Designing a nanobody against bleomycin resistance protein

The binder covers a surface of bacterial bleomycin resistance protein made mostly of one long loop, where glycines and hydrophobic residues lie among arginines. All structures here are computed rather than measured, and each change in binding is likewise a model's estimate of interface quality.

Target sequence: MSPPTLVPELLVKSVAASTHFWCELCGFEVLYDRPEEGFAYLTSGDAHVMLEQIGVGRNWITGRLRPPLGRGVNFQIAVPSITPIVESLRTAGWSLFMQPETKWYRTGDGEAGVEQFLVTDPDGYLIRFQSSLGHRPAN

Starting nanobody: EVQLVESGGGLVQPGGSLRLSCAASGGTSDYYGYGWFRQAPGKEREFVAAILPDLDYKAYADSVKGRFTISADNSKNTAYLQMNSLKPEDTAVYYCAKLQYGGKRDWGQGTLVTVSS

The two are predicted to dock like this:
Amino acid sequence: MSPPTLVPELLVKSVAASTHFWCELCGFEVLYDRPEEGFAYLTSGDAHVMLEQIGVGRNWITGRLRPPLGRGVNFQIAVPSITPIVESLRTAGWSLFMQPETKWYRTGDGEAGVEQFLVTDPDGYLIRFQSSLGHRPAN
Amino acid sequence: EVQLVESGGGLVQPGGSLRLSCAASGGTSDYYGYGWFRQAPGKEREFVAAILPDLDYKAYADSVKGRFTISADNSKNTAYLQMNSLKPEDTAVYYCAKLQYGGKRDWGQGTLVTVSS
């Protein structure tokens, strides 16, 4: 499997804290890292995310950084089910940005369903986790 | 062009302390912080500490956490590195860098720190 043609790189205050969020709470895995460079490469299925610790390596910063980071950007990540992620986040006491919702929308002669919620990571990057509920006949 | 001058290096016994200074002059106002890096003989330059005042943020390499403290005085265009509980493994040339937007870094000439009994 070739890597995705787009891989976001997130500047973070702590790679360890971000890795805990993405891996322990959201089900990602560390594919590889370079701790001495403040770098980690994370995957969950076809979703790939790079973490880079602010100030350690060469940081591509275009302007003044102010929390929350990533203003105006969000990442939609498709997962098989949002339920385990929501459960992990709630067990950890992690507040959600938007509670889970279900939407059904028309697709030709039927409907497609999705379940989704939004959460911010430790630095404020906004993630929308979404899972498919399949199709159903239109009424 | 930014000029950076490190000072404060020297010979110190294990367990001792040193304070490094990095005086910056010239250049532009398009930078976001200061960094300290070091290079031991035969090794690549490695990260030691960074300070980003706008983010109220400091970072340290694991090998120096709890022993080194970075600070900056923007009125003097100077960064500092307080090094306590020094070990022989801390022996290196220490470099100051100004961290500029767009990934550019300006470097000083370095100051030698030798930790030896």
């Amino acid at each position: 499997m070739s890597p995705p043609t787009l891989v976001p790189e997130l500047l973070v205050k702590s790679v360890a804290a971000s890795t805990h969020f993405w891996c322990e709470l959201c089900g990602f895995e560390v594919l590889y890292d370079r701790p001495e460079e403040g770098f980690a490469y994370l995957t969950s299925g076809d979703a790939h995310v790079m973490l880079e610790q602010i100030g350690v390596g060469r940081n591509w910063i275009t302007g003044r950084l102010r929390p929350p980071l990533g203003r105006g950007v969000n990442f939609q990540i498709a997962v098989p089910s949002i339920t385990p992620i929501v459960e992990s986040l709630r067990t950890a006491g992690w507040s959600l940005f938007m509670q889970p919702e279900t939407k059904w929308y028309r697709t030709g002669d039927g409907e497609a369903g999705v379940e989704q919620f939004l959460v911010t990571d430790p630095d404020g990057y906004l993630i929308r986790f979404q899972s498919s509920l399949g199709h159903r006949p239109a009424n | 062009e930014v000029q950076l001058v490190e000072s404060g290096g020297g010979l110190v016994q294990p367990g001792g302390s040193l304070r490094l200074s990095c005086a910056a002059s010239g250049g532009t106002s398009d930078y976001y912080g200061y960094g300290w890096f070091r290079q031991a003989p035969g090794k690549e330059r490695e990260f030691v500490a960074a300070i980003l005042p706008d983010l109220d943020y400091k970072a340290y390499a694991d090998s120096v956490k709890g022993r080194f403290t970075i600070s900056a005085d923007n009125s003097k265009n100077t960064a500092y590195l307080q090094m306590n509980s020094l070990k022989p493994e801390d022996t290196a040339v220490y470099y100051c860098a100004k961290l500029q937007y767009g990934g550019k870094r300006d470097w000083g000439q370095g100051t030698l720190v030798t930790v030896s009994s």

Residues are numbered sequentially along each chain, not by an antibody scheme. Each variant is made from and compared with the template, the best design so far. All mutations are in the binder, whose three binding loops are CDR1, CDR2 and CDR3.

Variant 1. With G to Y at position 102 in place, the binder is predicted to match the template. This CDR3 residue keeps its backbone hydrogen bond to the backbone of target I61, and both the new ring and binder Y101 now touch target T62. The added contact brings no evident benefit, and the template stays.

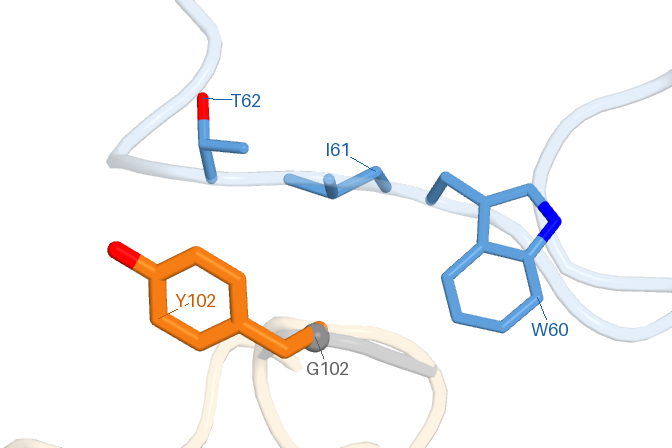
G to Y at position 102, with the old residue gray, the new one orange, and target W60, I61 and T62 blue. Only one of the repeated predictions is pictured each time, with dashes for its possible hydrogen bonds; the discussion ignores those that don't recur across predictions.

Variant 2. If the binder takes on L to N at position 99, its engagement with the target is expected to improve. Neither residue at this CDR3 position makes lasting contact with the target, and binder F47 loses its contact with target G55, so the contacts do not explain the gain. This variant becomes the template.

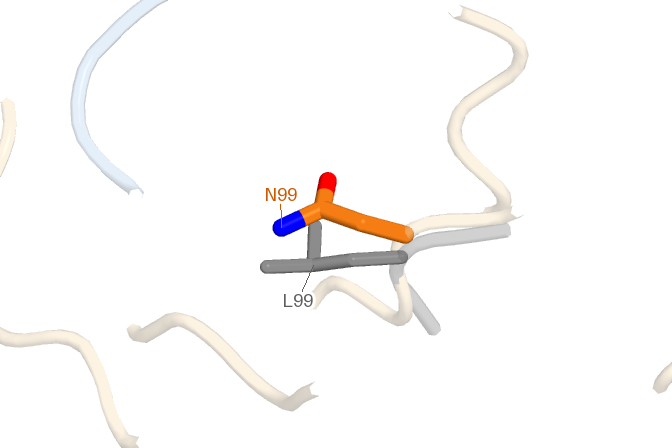
L to N at position 99, with no target residue near enough to show.

Variant 3. Y to T at position 57 gives a binder predicted to be weaker. In CDR2, the tyrosine lies against target K13 and I54 and hydrogen-bonds to both backbones. Threonine only grazes K13, probably because it is too short. Binder Y32 gains a hydrogen bond to target N59, while binder L55 loses contact with target R66.

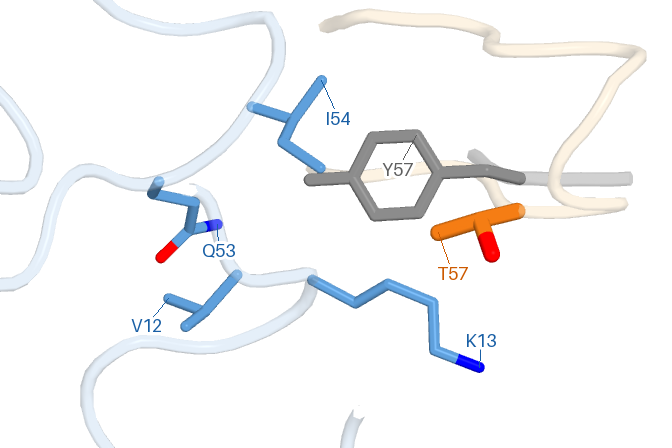
Y to T at position 57, beside target K13, Q53 and I54.

Variant 4. In terms of predicted binding, Y to I at position 57 is a large step backward. The model cannot place this variant reliably, so its contacts are unknown. Isoleucine is hydrophobic but lacks the ring and hydroxyl that presumably suit tyrosine to target K13 and I54.

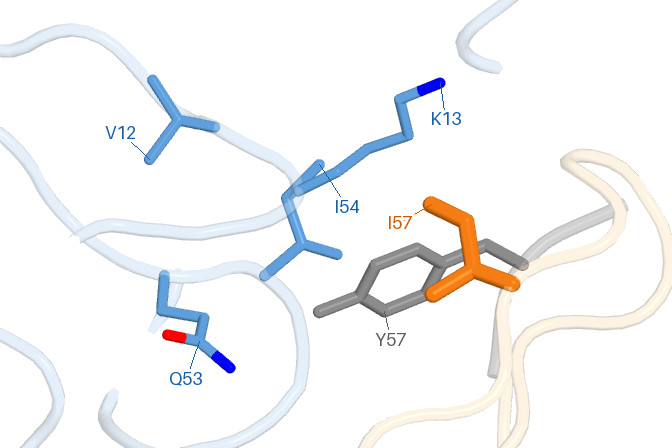
Y to I at position 57, beside target K13, Q53 and I54.

Variant 5. With Y to D at position 32 and Y to I at position 57, the binder is predicted to fall far short of the template. The original Y32, in CDR1, rests on target I61, but no dependable arrangement emerges for the variant. The isoleucine is already very costly alone, so the aspartate's effect cannot be judged.

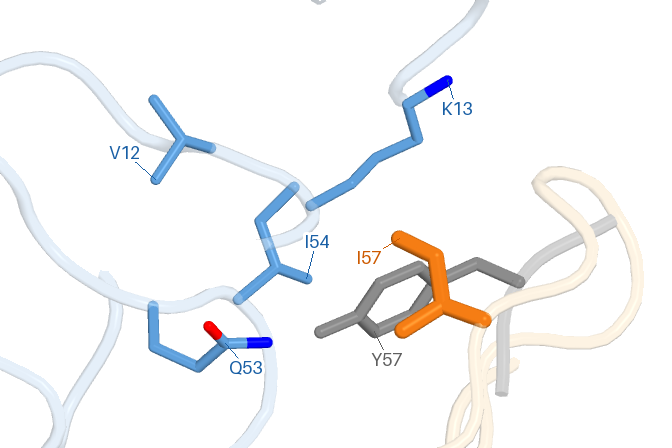
Y to I at position 57, one of the paired mutations, near target K13 and I54.

Variant 6. If the binder takes on Y to F at position 32 and Q to G at position 100, its modelled engagement is enhanced. Phenylalanine rests on target I61 as tyrosine does, so that contact needs no hydroxyl. Position 100, in CDR3, has no persistent target contact before or after. Neither mutation can be credited alone, and both enter the template.

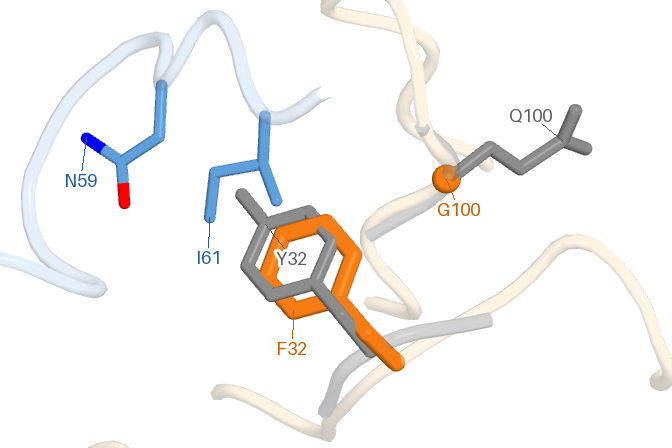
Y to F at position 32 and Q to G at position 100, with target N59 and I61.

Variant 7. L to I at position 52 yields what is computed to be a worse binder. Both side chains sit against target I54 from CDR2, so the contacts offer no explanation. Isoleucine branches closer to the backbone and may fit this spot less comfortably.

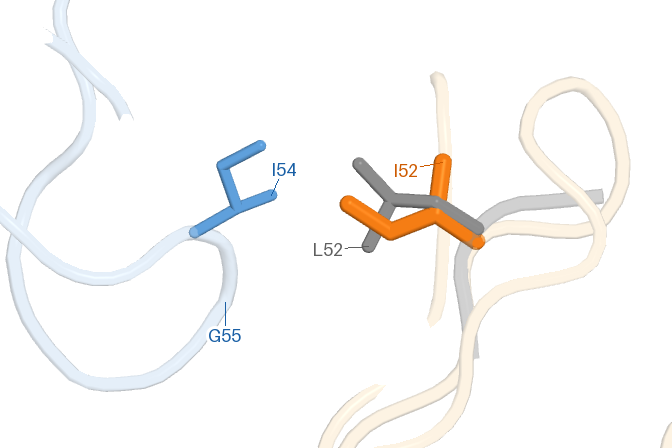
L to I at position 52, beside target I54 and G55.

Variant 8. For predicted binding, R to W at position 105 is a major setback. This CDR3 arginine hydrogen-bonds to the backbone of target G57, whereas tryptophan merely leans on that residue. A flexible side chain with several hydrogen-bond donors probably suits exposed backbone better than a rigid ring does.

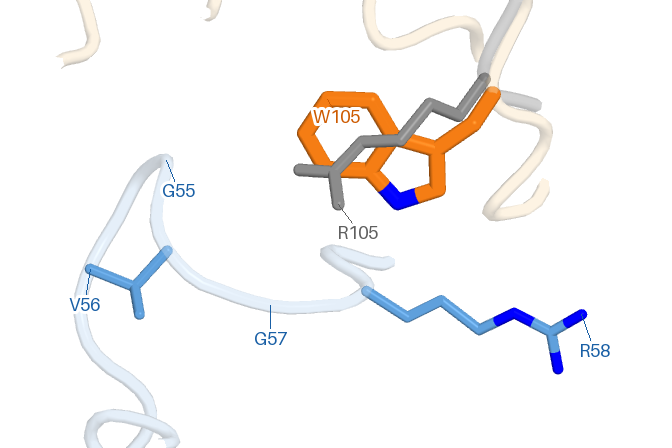
R to W at position 105, with target G55, V56, G57 and R58.

Variant 9. With Y to T at position 57 made in the present template, the binder is expected to underperform it by a wide margin. Again the packing and backbone hydrogen bonds at target K13 and I54 give way to a glancing touch on K13. A hydroxyl without tyrosine's reach seems insufficient.

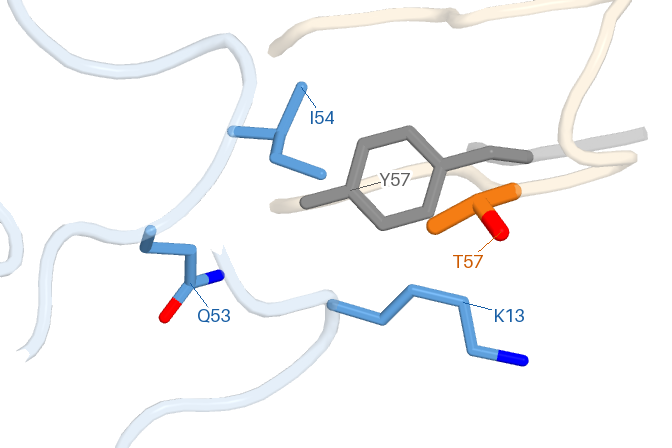
Y to T at position 57, near target K13, Q53 and I54.

Variant 10. If the binder adopts Y to V at position 101, its engagement is predicted to strengthen. The CDR3 tyrosine lies against target I61 and G63, while valine meets T62 instead. Binder F32 gains contacts with target G63 and R64, suggesting that the smaller residue makes room for CDR1. This variant becomes the template.

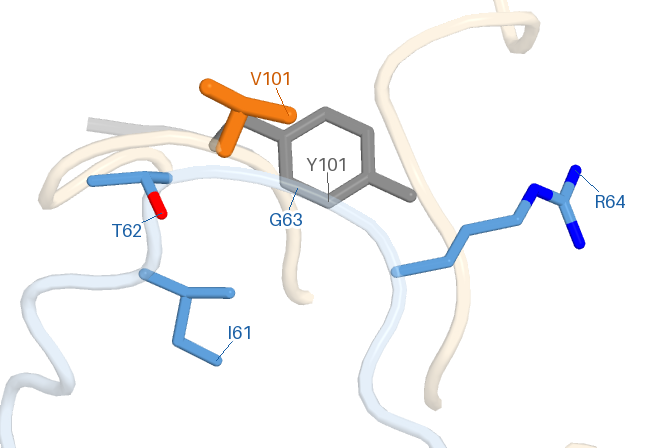
Y to V at position 101, with target I61, T62, G63 and R64.

Variant 11. Y to T at position 57, now alongside V101, gives a much poorer binder in the prediction. Threonine does nestle against target K13, but the hydrogen bonds and the I54 contact are gone. Binder F32 also leaves target G63 and R64, and binder R105 loses a hydrogen bond to the backbone of target G55. The tyrosine may therefore steady the wider interface.

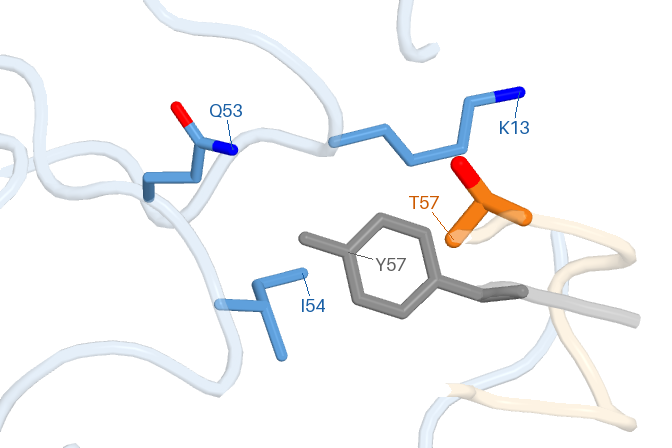
Y to T at position 57, shown with target K13, Q53 and I54.

Variant 12. In terms of computed binding, D to W at position 54 together with Y to D at position 57 is a large loss. These CDR2 mutations remove the aspartate that forms a salt bridge with target R64 and the tyrosine that holds target K13 and I54. The resulting placement is too uncertain to interpret, and the two effects cannot be separated.

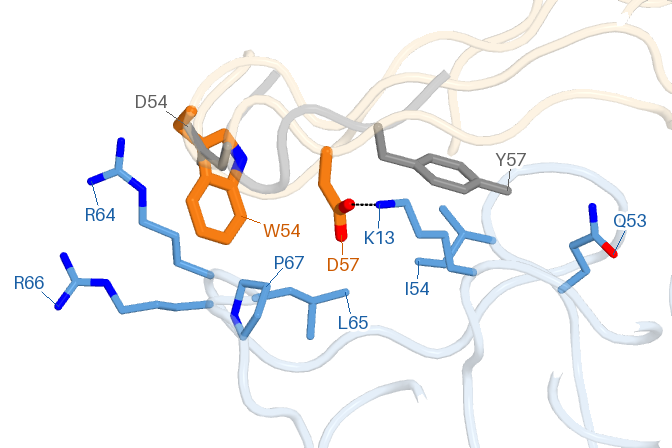
D to W at position 54 and Y to D at position 57, with target residues including K13, I54 and R64.

Variant 13. With G to N at position 103 in place, the binder is predicted to trail the template. This CDR3 glycine only brushes target R58, N59 and W60. Asparagine settles against W60, but binder V101 loses target T62, so the added side chain may shift the binder's loop.

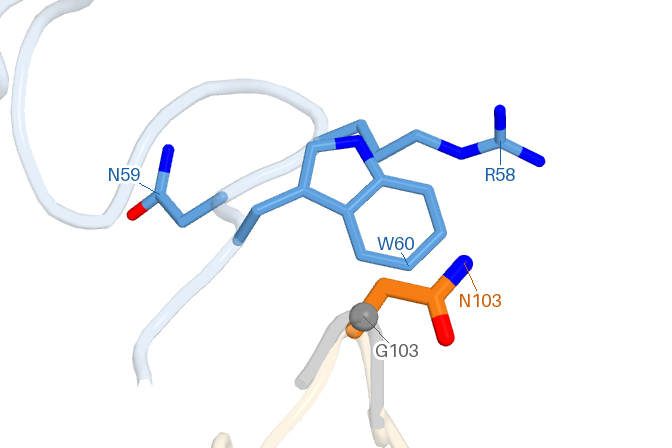
G to N at position 103, beside target R58, N59 and W60.

Variant 14. If the current template takes on G to Y at position 102, its engagement is expected to suffer. The backbone hydrogen bond to target I61 remains, and tyrosine reaches target T62, but binder V101 loses its own contact there. The same mutation is neutral in variant 1, so its cost may come from competition with the valine introduced since.

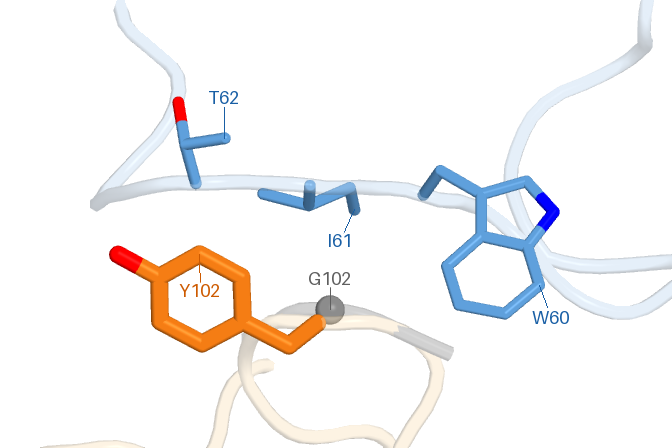
G to Y at position 102, beside target W60, I61 and T62.

Variant 15. G to S at position 102 produces a binder modelled as weaker. Serine preserves the backbone hydrogen bond to target I61 and adds no contact, while binder F32 loses target G63. In this template, even a small side chain here may disturb neighbouring packing.

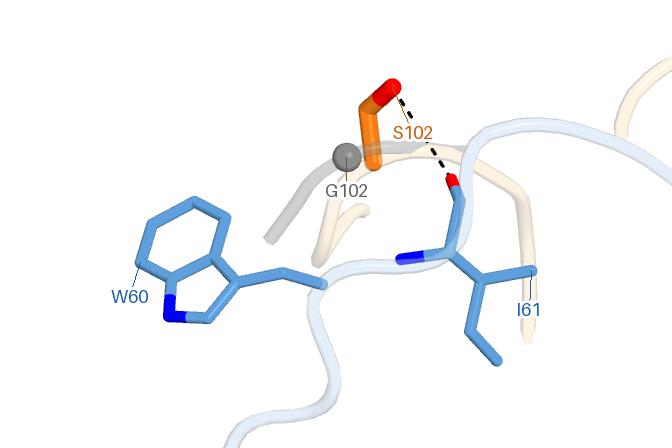
G to S at position 102, beside target W60 and I61.

The best design is variant 10, which carries Y to F at position 32, L to N at position 99, Q to G at position 100 and Y to V at position 101. It is predicted to bind far better than the starting nanobody, with moderate confidence in the modelled interface.

Final sequence: EVQLVESGGGLVQPGGSLRLSCAASGGTSDYFGYGWFRQAPGKEREFVAAILPDLDYKAYADSVKGRFTISADNSKNTAYLQMNSLKPEDTAVYYCAKNGVGGKRDWGQGTLVTVSS

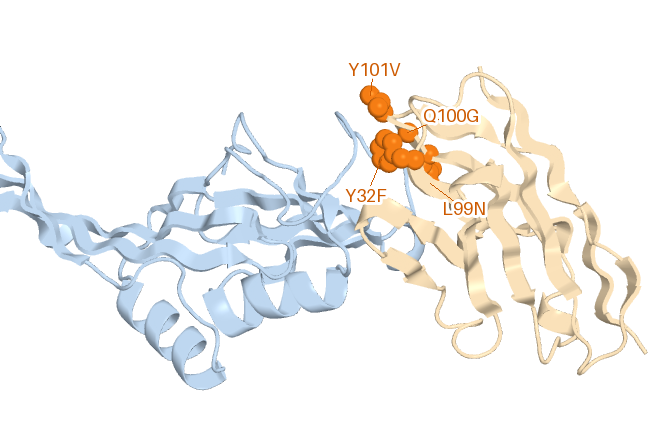
The final complex, with the target pale blue, the binder pale orange and the side chains that differ from the start as orange spheres.

Against this target, the predictions favor a binder that hydrogen-bonds to exposed loop backbone. Binder Y57 does so at target K13 and I54, binder R105 at target G55, V56 and G57, and binder G102 at target I61. Position 57 appears to need a long aromatic side chain with a hydroxyl, and position 105 a flexible hydrogen-bond donor. An acidic residue at binder position 54 pairs with target R64, though its contribution is not tested alone.

Hydrophobic side chains supply the surrounding fit. Binder F32 covers target G63 and R64, the compact V101 meets target T62, and L52 meets target I54. Binder F47, A50 and L55 add packing but are never varied. N99 is favored without steady target contact, and G100 only as a pair with F32.

The predictions disfavor threonine or isoleucine at position 57, tryptophan at 105 and isoleucine at 52. With V101 present, they favor keeping glycine at positions 102 and 103, where each side chain tried costs a contact elsewhere.